# Designing a minibinder against flagellar protein FliL

The target is the flagellar protein FliL: MRKLTNMLVLIMLLGCGLSSSFHAQAEDGAPKDYAYFGFEPDIITNYISKQSKKIGYVRITMEIMVASPDHIAIIEHHAPLLRAAVVEVLGEQDELKVKSPTGKSEIRELCFETINRLLKEETGQELAVSLLFTKYIYH

The starting minibinder is: SRAANRRLFELVLPALAARLRARYERQYGDPDLDVEDFDVESMFEVFSEQLEAMPPEARRAPLAALLREARRLRRARRQ

The predicted pose of the binder on its target:
């Protein structure tokens, strides 16, 4: 039983090592023709306060930066899938994470990784260059 | 429409509250969450905007599931 678990961990470690090699070459020299897809309406979900036992919500204006305007139509086609996934990610975050600057950054990174995982699964490419929270308001 | 979403929200509210209680228990290990009155309006805002973000054809299955759950919870409360 433990030997199978160790093989899965080893495979994941090898995958991580290979992925880091590919980023060194992409960004030199030329201006990019970046484009932005904005989720409309904003991403909104509840969070739960452990201290007060009350329910709040967070509203995020979330934009996906892509390397070319040609990618926008692809993002639009998959937008319902991407929205559902980021709503689920946000709905699993606790109040302390939602309300802290460090927590906001971790949430953004998790959403970005989730979006790119889904885009790779659906299109064969990680089309998102960056994820932007242009508004981040909690109540 | 916002008025139609309000009517749907009121029908499914027991199910939404139960799901938030279950999420609280998973996150904090404490089943004793009481939903406060203040939170009904914040729950409505999220419900309404999440529903409006879905294409109409995608709304039917999750709404039907919420309605069934809410009806079940109402029957259990009366007993």
């Amino acid at each position: 039983m433990r030997k199978l678990t160790n093989m899965l961990v080893l495979i994941m470690l090898l995958g991580c090592g290979l992925s880091s090699s590919f980023h060194a070459q992409a960004e030199d020299g030329a201006p990019k023709d970046y484009a932005y897809f904005g989720f409309e309406p904003d991403i909104i979900t509840n969070y739960i306060s452990k201290q007060s036992k009350k329910i709040g919500y967070v509203r995020i204006t979330m934009e996906i930066m892509v390397a070319s305007p040609d990618h926008i139509a692809i993002i639009e086609h998959h937008a319902p899938l991407l929205r559902a996934a980021v709503v689920e990610v946000l709905g699993e975050q606790d109040e302390l994470k939602v309300k802290s600057p460090t927590g906001k950054s971790e949430i953004r990174e998790l959403c970005f990784e989730t979006i790119n995982r889904l885009l790779k699964e659906e299109t064969g490419q990680e089309l998102a260059v960056s994820l932007l929270f242009t508004k981040y308001i909690y109540h | 429409s916002r008025a139609a979403n309000r009517r749907l929200f009121e029908l499914v509210l027991p199910a939404l509250a139960a799901r938030l209680r279950a999420r609280y228990e998973r996150q904090y290990g404490d089943p004793d969450l009481d939903v406060e009155d203040f939170d009904v309006e914040s729950m409505f805002e999220v419900f309404s905007e999440q529903l409006e973000a879905m294409p109409p054809e995608a709304r039917r299955a999750p709404l039907a599931a919420l309605l069934r759950e809410a009806r079940r919870l109402r029957r259990a409360r009366r007993q």

Nothing here is measured in a lab: every structure is a computer prediction, and every effect is judged from the modelled interface.

## Round 1: What does D34E do in a binder loop?

The substitution is predicted to be tolerated but brings no gain, so the starting design remains the incumbent. The binder's Asp34 only grazes the target's Lys53, and the longer Glu34 finds no lasting partner. This position seems to contribute little with either acid.

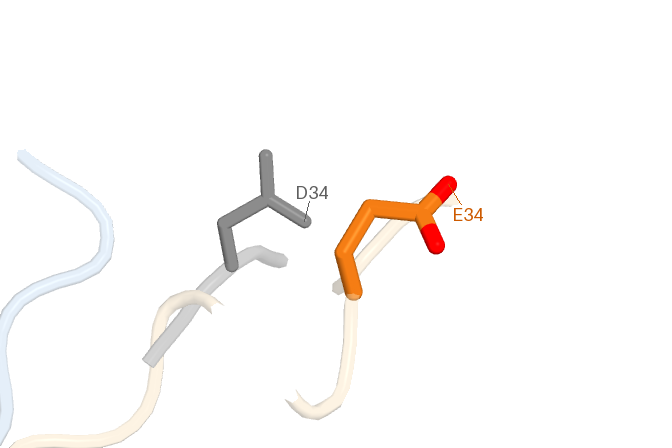
D34E, with no target residue near enough to draw; close-ups show the old side chain in gray, the new one in orange and target residues in blue. Throughout, dashed lines are the polar contacts of just the one model drawn; the description keeps to bonds found in a majority of the models.

## Round 2: How does A53E fare in the binder's second helix?

It ranks worse and is dropped. Ala53 rests against the target's Pro41 and Arg83, whereas the variant cannot be placed on the target with confidence. Glutamate could in principle pair with arginine, but this spot may be too snug for a long, charged side chain.

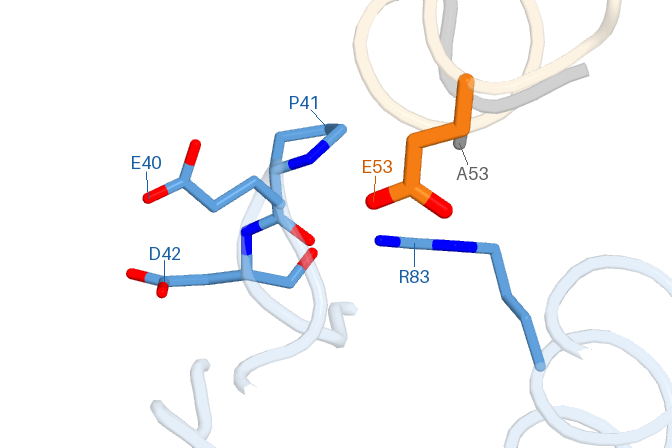
A53E laid onto the earlier design's pose, beside the target's Glu40, Pro41, Asp42 and Arg83.

## Round 3: What follows from Y24S in the first helix?

The variant is predicted to bind much more tightly and becomes the incumbent. Both Tyr24 and Ser24 lie against the target's Ile48, so the contacts do not explain the gain. Possibly the large ring fits awkwardly among its present neighbours.

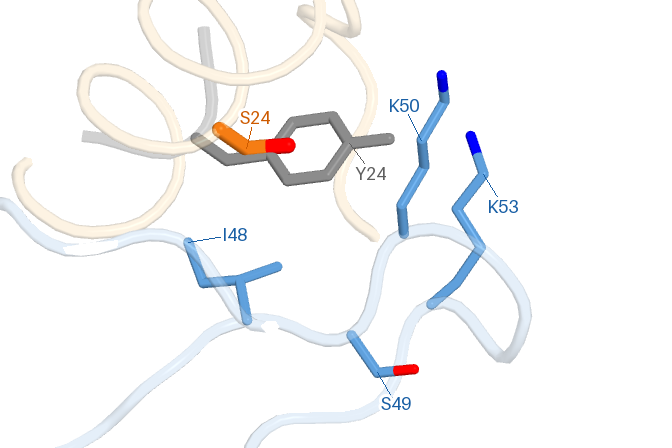
Y24S with the target's Ile48, Ser49, Lys50 and Lys53.

## Round 4: What is the effect of R26S, a little further along that helix?

It is expected to reduce affinity sharply, and Arg26 stays. The arginine forms a salt bridge with the target's Glu92, which short, neutral serine cannot replace. The binder's Gln27 gains a hydrogen bond to the backbone of the target's Gly91, but its Leu20 loses touch with the target's Ile55. The missing charge pair is the likeliest cause.

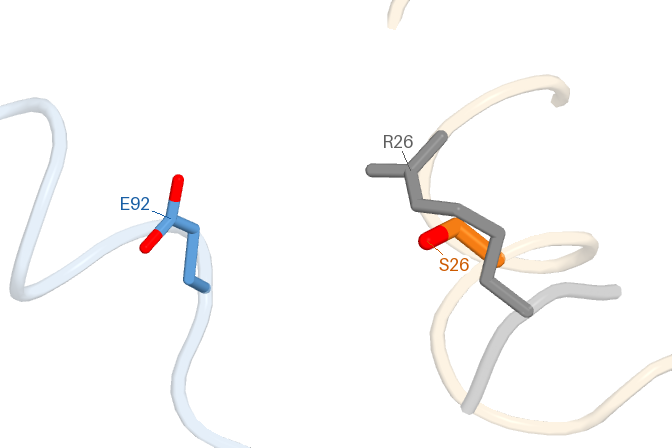
R26S with the target's Glu92.

## Round 5: How does the loop respond to E36D?

This design scores far below the incumbent and is set aside. Neither acid at position 36 holds a steady contact with the target, yet the modelled binder shifts. Its Tyr28 loses hydrogen bonds to the target backbone at Ile48 and Glu95, and its Ser24 leaves Ile48.

New contacts, including a salt bridge from the binder's Asp30 to the target's Lys50, apparently fail to compensate. Any effect of the shorter side chain seems indirect, perhaps through the loop's shape.

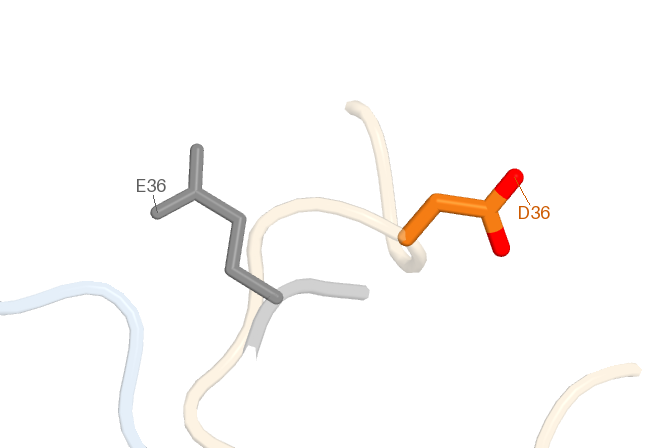
E36D, with the old binder laid onto the new pose and no target residue near enough to draw.

## Round 6: What do L20F + A58E do together?

The pair ranks worse and is not kept. In the first helix, Phe20 retains leucine's packing on the target's Ile48 and Ile55 and adds Asn46. In the third, Glu58 reaches the target's Pro80 and forms a salt bridge with Arg83, where alanine had no stable contact.

However, the pose moves, and the binder loses contacts that include the Asp30 salt bridge to the target's Lys53 and the Tyr28 hydrogen bond to its Glu95. This round cannot apportion the loss between the substitutions.

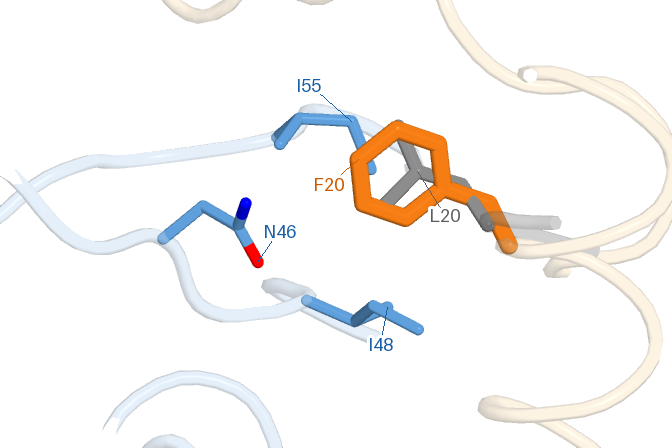
L20F with the target's Asn46, Ile48 and Ile55.

## Round 7: What does A58E do alone?

It scores below the incumbent, so Ala58 stays. Glu58 leans on the target's Pro80 without pairing with Arg83, and the binder's Asp30 again loses its salt bridge to the target's Lys53. A58E may therefore account for some of the previous round's decline.

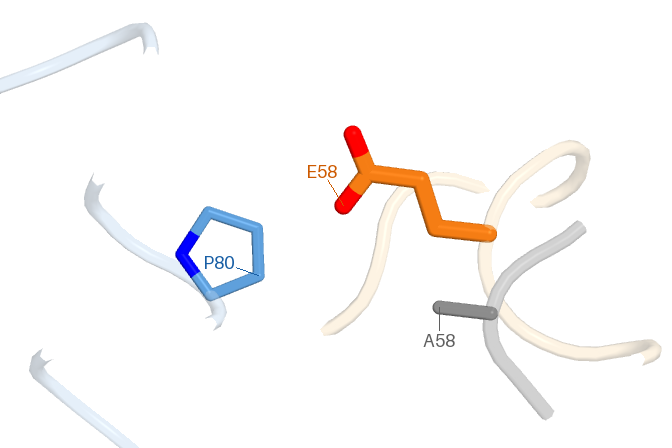
A58E with the target's Pro80.

## Round 8: What comes of F38E in the second helix?

The substitution is expected to enhance affinity, and it joins Y24S in the new incumbent. Phe38 packs against the target's Lys54, whereas Glu38 forms a salt bridge with it. An acid plausibly suits this positive neighbour better than a nonpolar ring does. The gain comes even though the binder's Ser24 loses its packing on the target's Ile48.

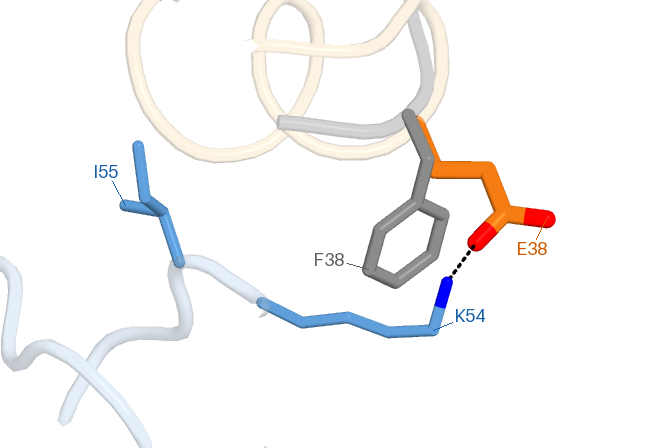
F38E with the target's Lys54 and Ile55.

## Round 9: How do R23M + Y28I change the first helix?

Together they are predicted to be damaging and are discarded. Arg23 hydrogen-bonds to the target backbone at Asn46, Gly91 and Gln93, and Tyr28 does so at Ile48 and Glu95. Met23 and Ile28 still pack around the target's Ile48, but their side chains cannot donate hydrogen bonds.

The binder's Gln27 also trades its bond to the target's Glu92 backbone for one to Ile48. The loss of polar anchors probably matters, although neither substitution is tested alone.

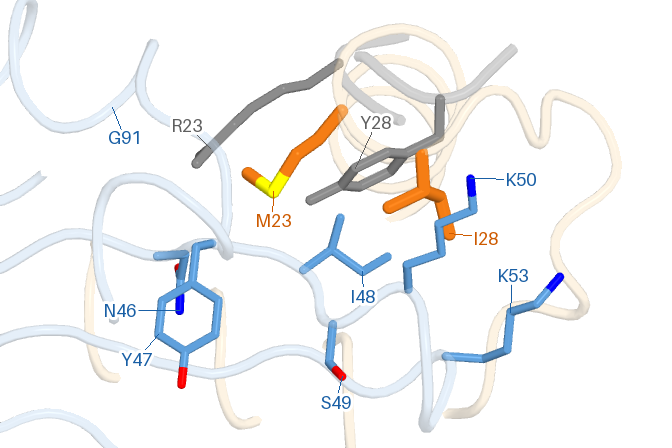
R23M + Y28I with target residues including Asn46, Tyr47, Ile48, Lys50 and Gly91.

## Round 10: What does E36D do now that Glu38 is present?

This time it ranks about level with the incumbent, which is retained. Unlike Glu36, Asp36 forms a salt bridge with the target's Lys54, as does the binder's Asp39. Meanwhile the binder's Arg23 loses its hydrogen bond to the target's Gln93 backbone, so gains and losses may cancel. The contrast with round 5 shows how much a predicted effect can depend on the surrounding sequence.

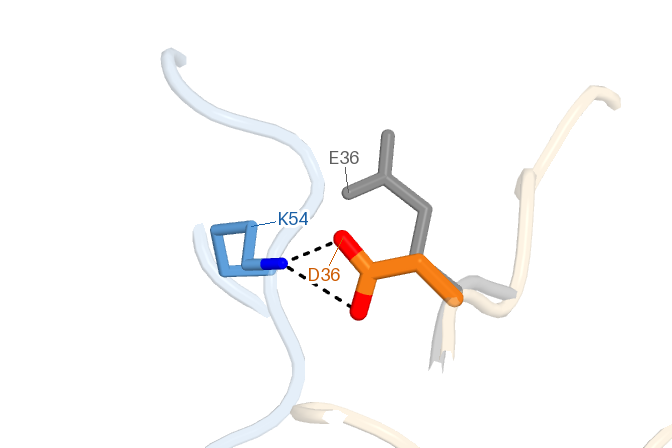
E36D with the target's Lys54.

## Round 11: Where do D39Y + S42L leave the second helix?

They are predicted to be severely damaging and are not adopted. In the incumbent, Asp39 and Ser42 both hydrogen-bond to the backbone of the target's Ile55, and the variant has no reliable pose. Small polar side chains can approach a strand closely, whereas tyrosine and leucine may crowd it. Either substitution, or both, could be responsible.

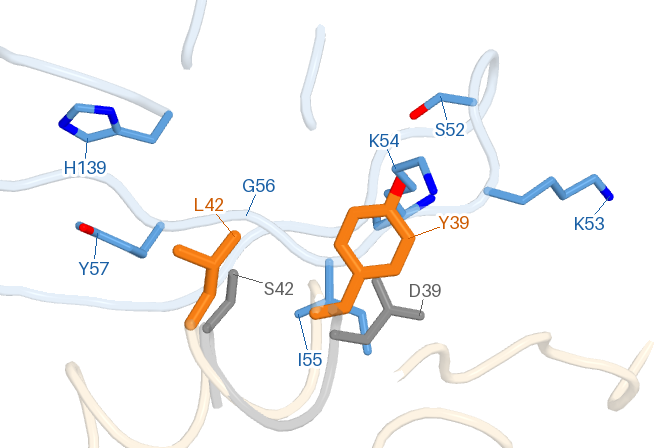
D39Y + S42L laid onto the earlier design's pose, with target residues including Lys54, Ile55, Gly56 and Tyr57.

## Round 12: What does Q27N do in the first helix?

The variant is predicted to bind much more weakly, so Gln27 stays. Glutamine hydrogen-bonds to the target backbone at Glu92 and Gln93 and packs against Asp94. Asparagine has the same amide on a shorter stalk and only brushes these residues. The binder's Arg23 also loses its bond to Gln93, suggesting that reach matters for the whole polar cluster.

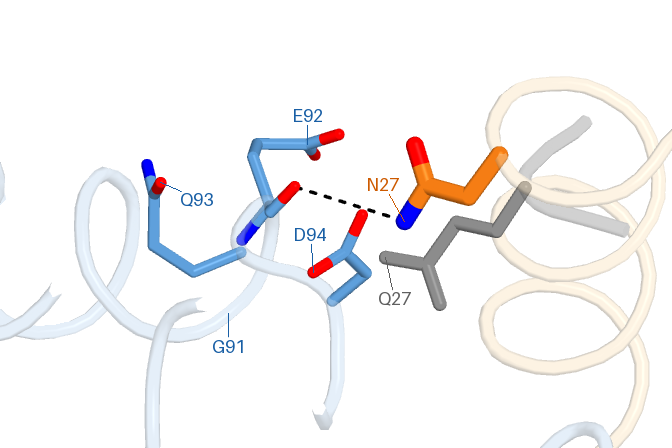
Q27N with the target's Gly91, Glu92, Gln93 and Asp94.

## Round 13: How does A58E fare in the current incumbent?

It is predicted to make essentially no difference and is left out. Ala58 has no lasting target contact, and Glu58 only skims the target's Pro80. The penalty seen in round 7 is absent, but glutamate still offers no apparent benefit.

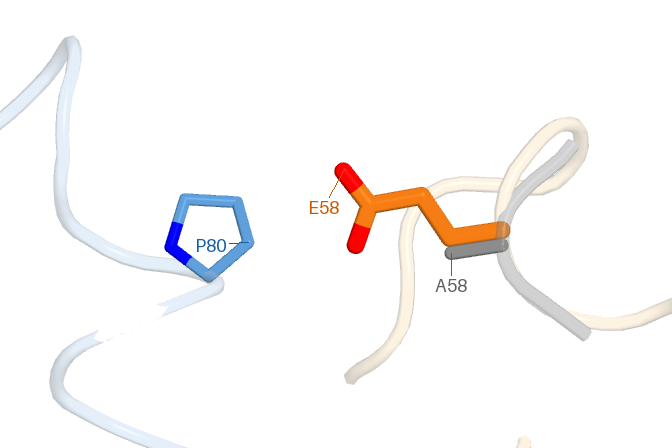
A58E with the target's Pro80.

## Round 14: What happens with E49K in the second helix?

A large reduction in affinity is expected, and the substitution is rejected. Glu49 packs on the target's Ile44 and forms a salt bridge with Arg59. With lysine there, no trustworthy pose emerges. Reversing the charge probably turns attraction to Arg59 into repulsion.

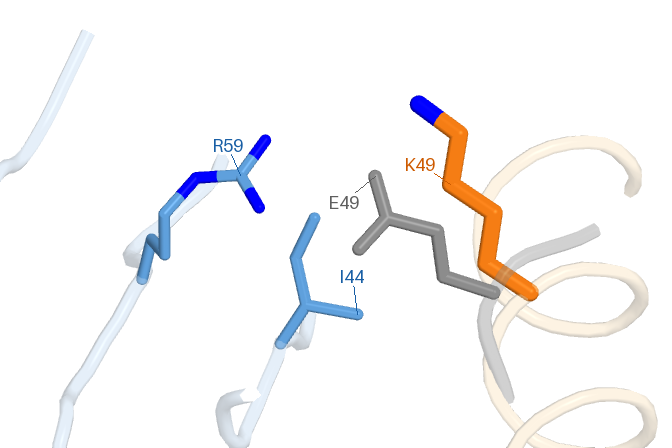
E49K with the target's Ile44 and Arg59.

## Round 15: What does E38I do to the same helix?

It ranks far worse, and Glu38 is kept. The salt bridge to the target's Lys54 disappears, and Ile38 finds no stable contact in its place. Glutamate has now ranked above both phenylalanine and isoleucine, which supports a preference for negative charge here.

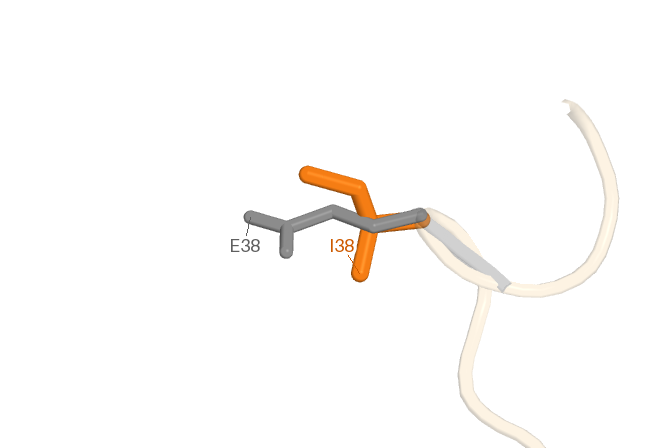
E38I, with the old binder laid onto the new pose and no target residue near enough to draw.

## Round 16: How do Y28L + E45T perform?

The pair scores far below the incumbent and is dropped. Tyr28 packs on the target's Ile48, Lys50 and Asp94 while hydrogen-bonding to its backbone, and Glu45 lies against the target's Tyr57. The variant's placement is too uncertain to assign contacts.

As in round 9, an aliphatic residue replaces Tyr28 in a lower-ranking design. That hints at the tyrosine's value, but a second substitution clouds both comparisons.

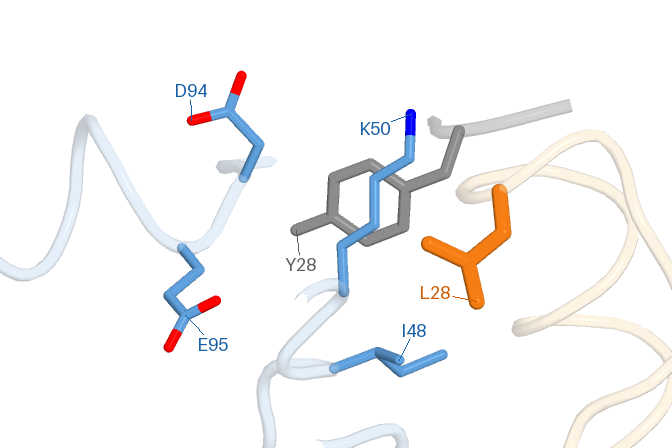
Y28L with the target's Ile48, Lys50, Asp94 and Glu95.

## Round 17: What do L20F + S24Y do in the first helix?

The combination is predicted to be advantageous and becomes the incumbent. Phe20 adds the target's Asn46 to leucine's contacts with Ile48 and Ile55. Where Ser24 hardly reaches the target's Ile48, Tyr24 packs on Ile48, Lys50 and Lys53 and hydrogen-bonds to the Lys50 backbone. The binder's Asp32 and Leu33 also engage the target's Lys53, although Leu33 leaves Ile55.

This restores the tyrosine removed in round 3. It may fit better now that Phe20 and Glu38 are present, but the credit here belongs to the pair.

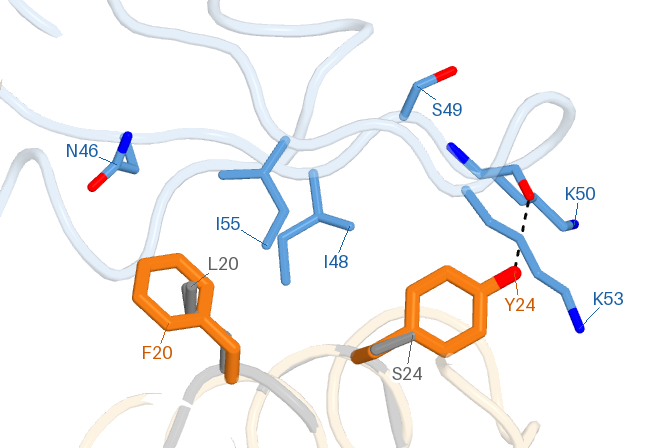
L20F + S24Y with target residues including Asn46, Ile48, Lys50, Lys53 and Ile55.

## Round 18: What is the effect of Y24I?

It is expected to reduce affinity greatly, so Tyr24 stays. Ile24 retains contact with the target's Ile48 but loses Lys50 and Lys53, including the backbone hydrogen bond. Other contacts go too, among them the salt bridge from the binder's Asp30 to Lys53. In this setting, tyrosine's reach and hydroxyl group seem to offer more than hydrophobic packing alone.

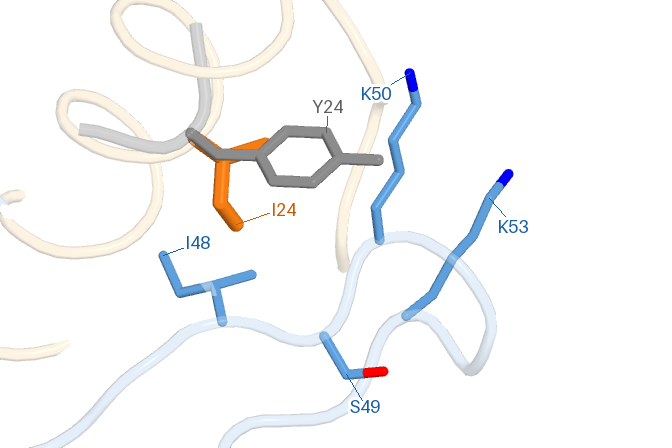
Y24I with the target's Ile48, Ser49, Lys50 and Lys53.

## Round 19: What comes of F20L + L33F?

The variant ranks far worse and is not carried forward. Leu20 touches only the target's Ile48, giving up Asn46 and Ile55. In the loop, Phe33 keeps leucine's contacts with the target's Ile48 and Lys53 and adds Ile55, while the binder's Ser42 loses its hold on Asn46 and Ile55. A ring at position 33 apparently cannot stand in for one at position 20, though the two effects are not separated.

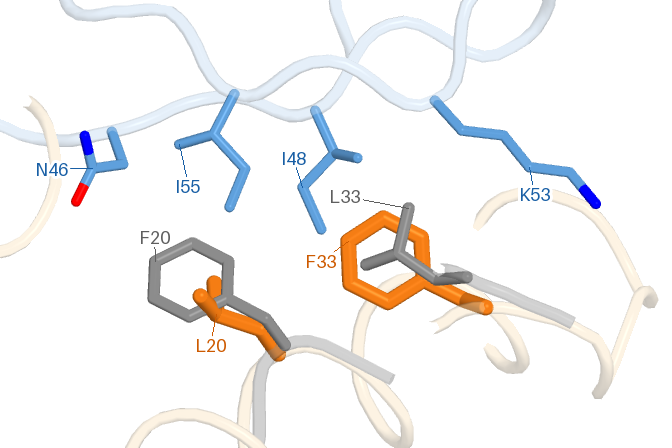
F20L + L33F with the target's Asn46, Ile48, Lys53 and Ile55.

## The resulting design and what FliL wants from a binder

The best design overall is the incumbent from round 17: SRAANRRLFELVLPALAARFRARYERQYGDPDLDVEDEDVESMFEVFSEQLEAMPPEARRAPLAALLREARRLRRARRQ

It differs from the start by L20F + F38E, since position 24 has returned to tyrosine. It ranks far better than the starting design, and its interface is predicted with confidence.

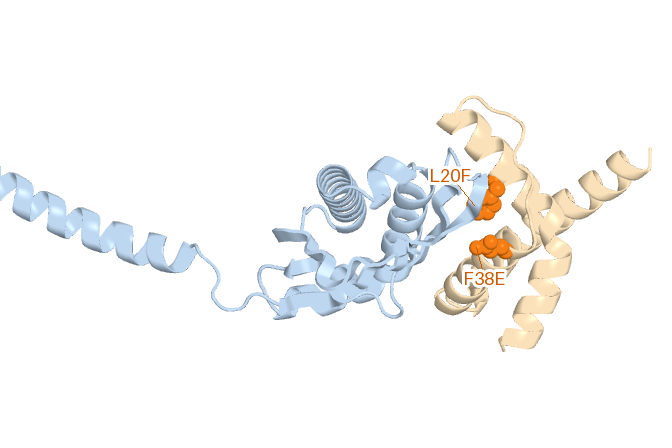
The final complex, with the target in pale blue, the binder in pale orange and the side chains that differ from the start as orange spheres.

The predictions favor covering the target's strand residues Ile48 and Ile55 with nonpolar surface, supplied by the binder's Phe20, Tyr24, Tyr28, Leu33 and Met43. Tyrosine at position 24 is favored alongside Phe20 and Glu38, whereas serine ranks far better in the starting sequence. The binder's Val46 extends the packing to the target's Ile44 and Tyr57.

Around this patch, the models favor hydrogen bonds to the target's backbone. The binder's long Arg23 and Gln27 reach the stretch from Gly91 to Gln93, and its Tyr28 reaches Ile48 and Glu95. Its small, polar Asp39 and Ser42 sit close against Ile55.

They also favor complementary charges: the binder's Arg26 with the target's Glu92, Glu38 with Lys54, and Glu49 with Arg59. Each of these binder residues is replaced on its own with a large predicted loss.

The predictions argue against removing or reversing those charges, shortening Gln27, or putting glutamate in place of Ala53. With less certainty, because the substitutions come in pairs, they disfavor bulk at binder positions 39 and 42 and nonpolar replacements for Arg23 and Tyr28. The changes tried at peripheral positions 34, 36 and 58 bring no predicted gain, even when they add a salt bridge.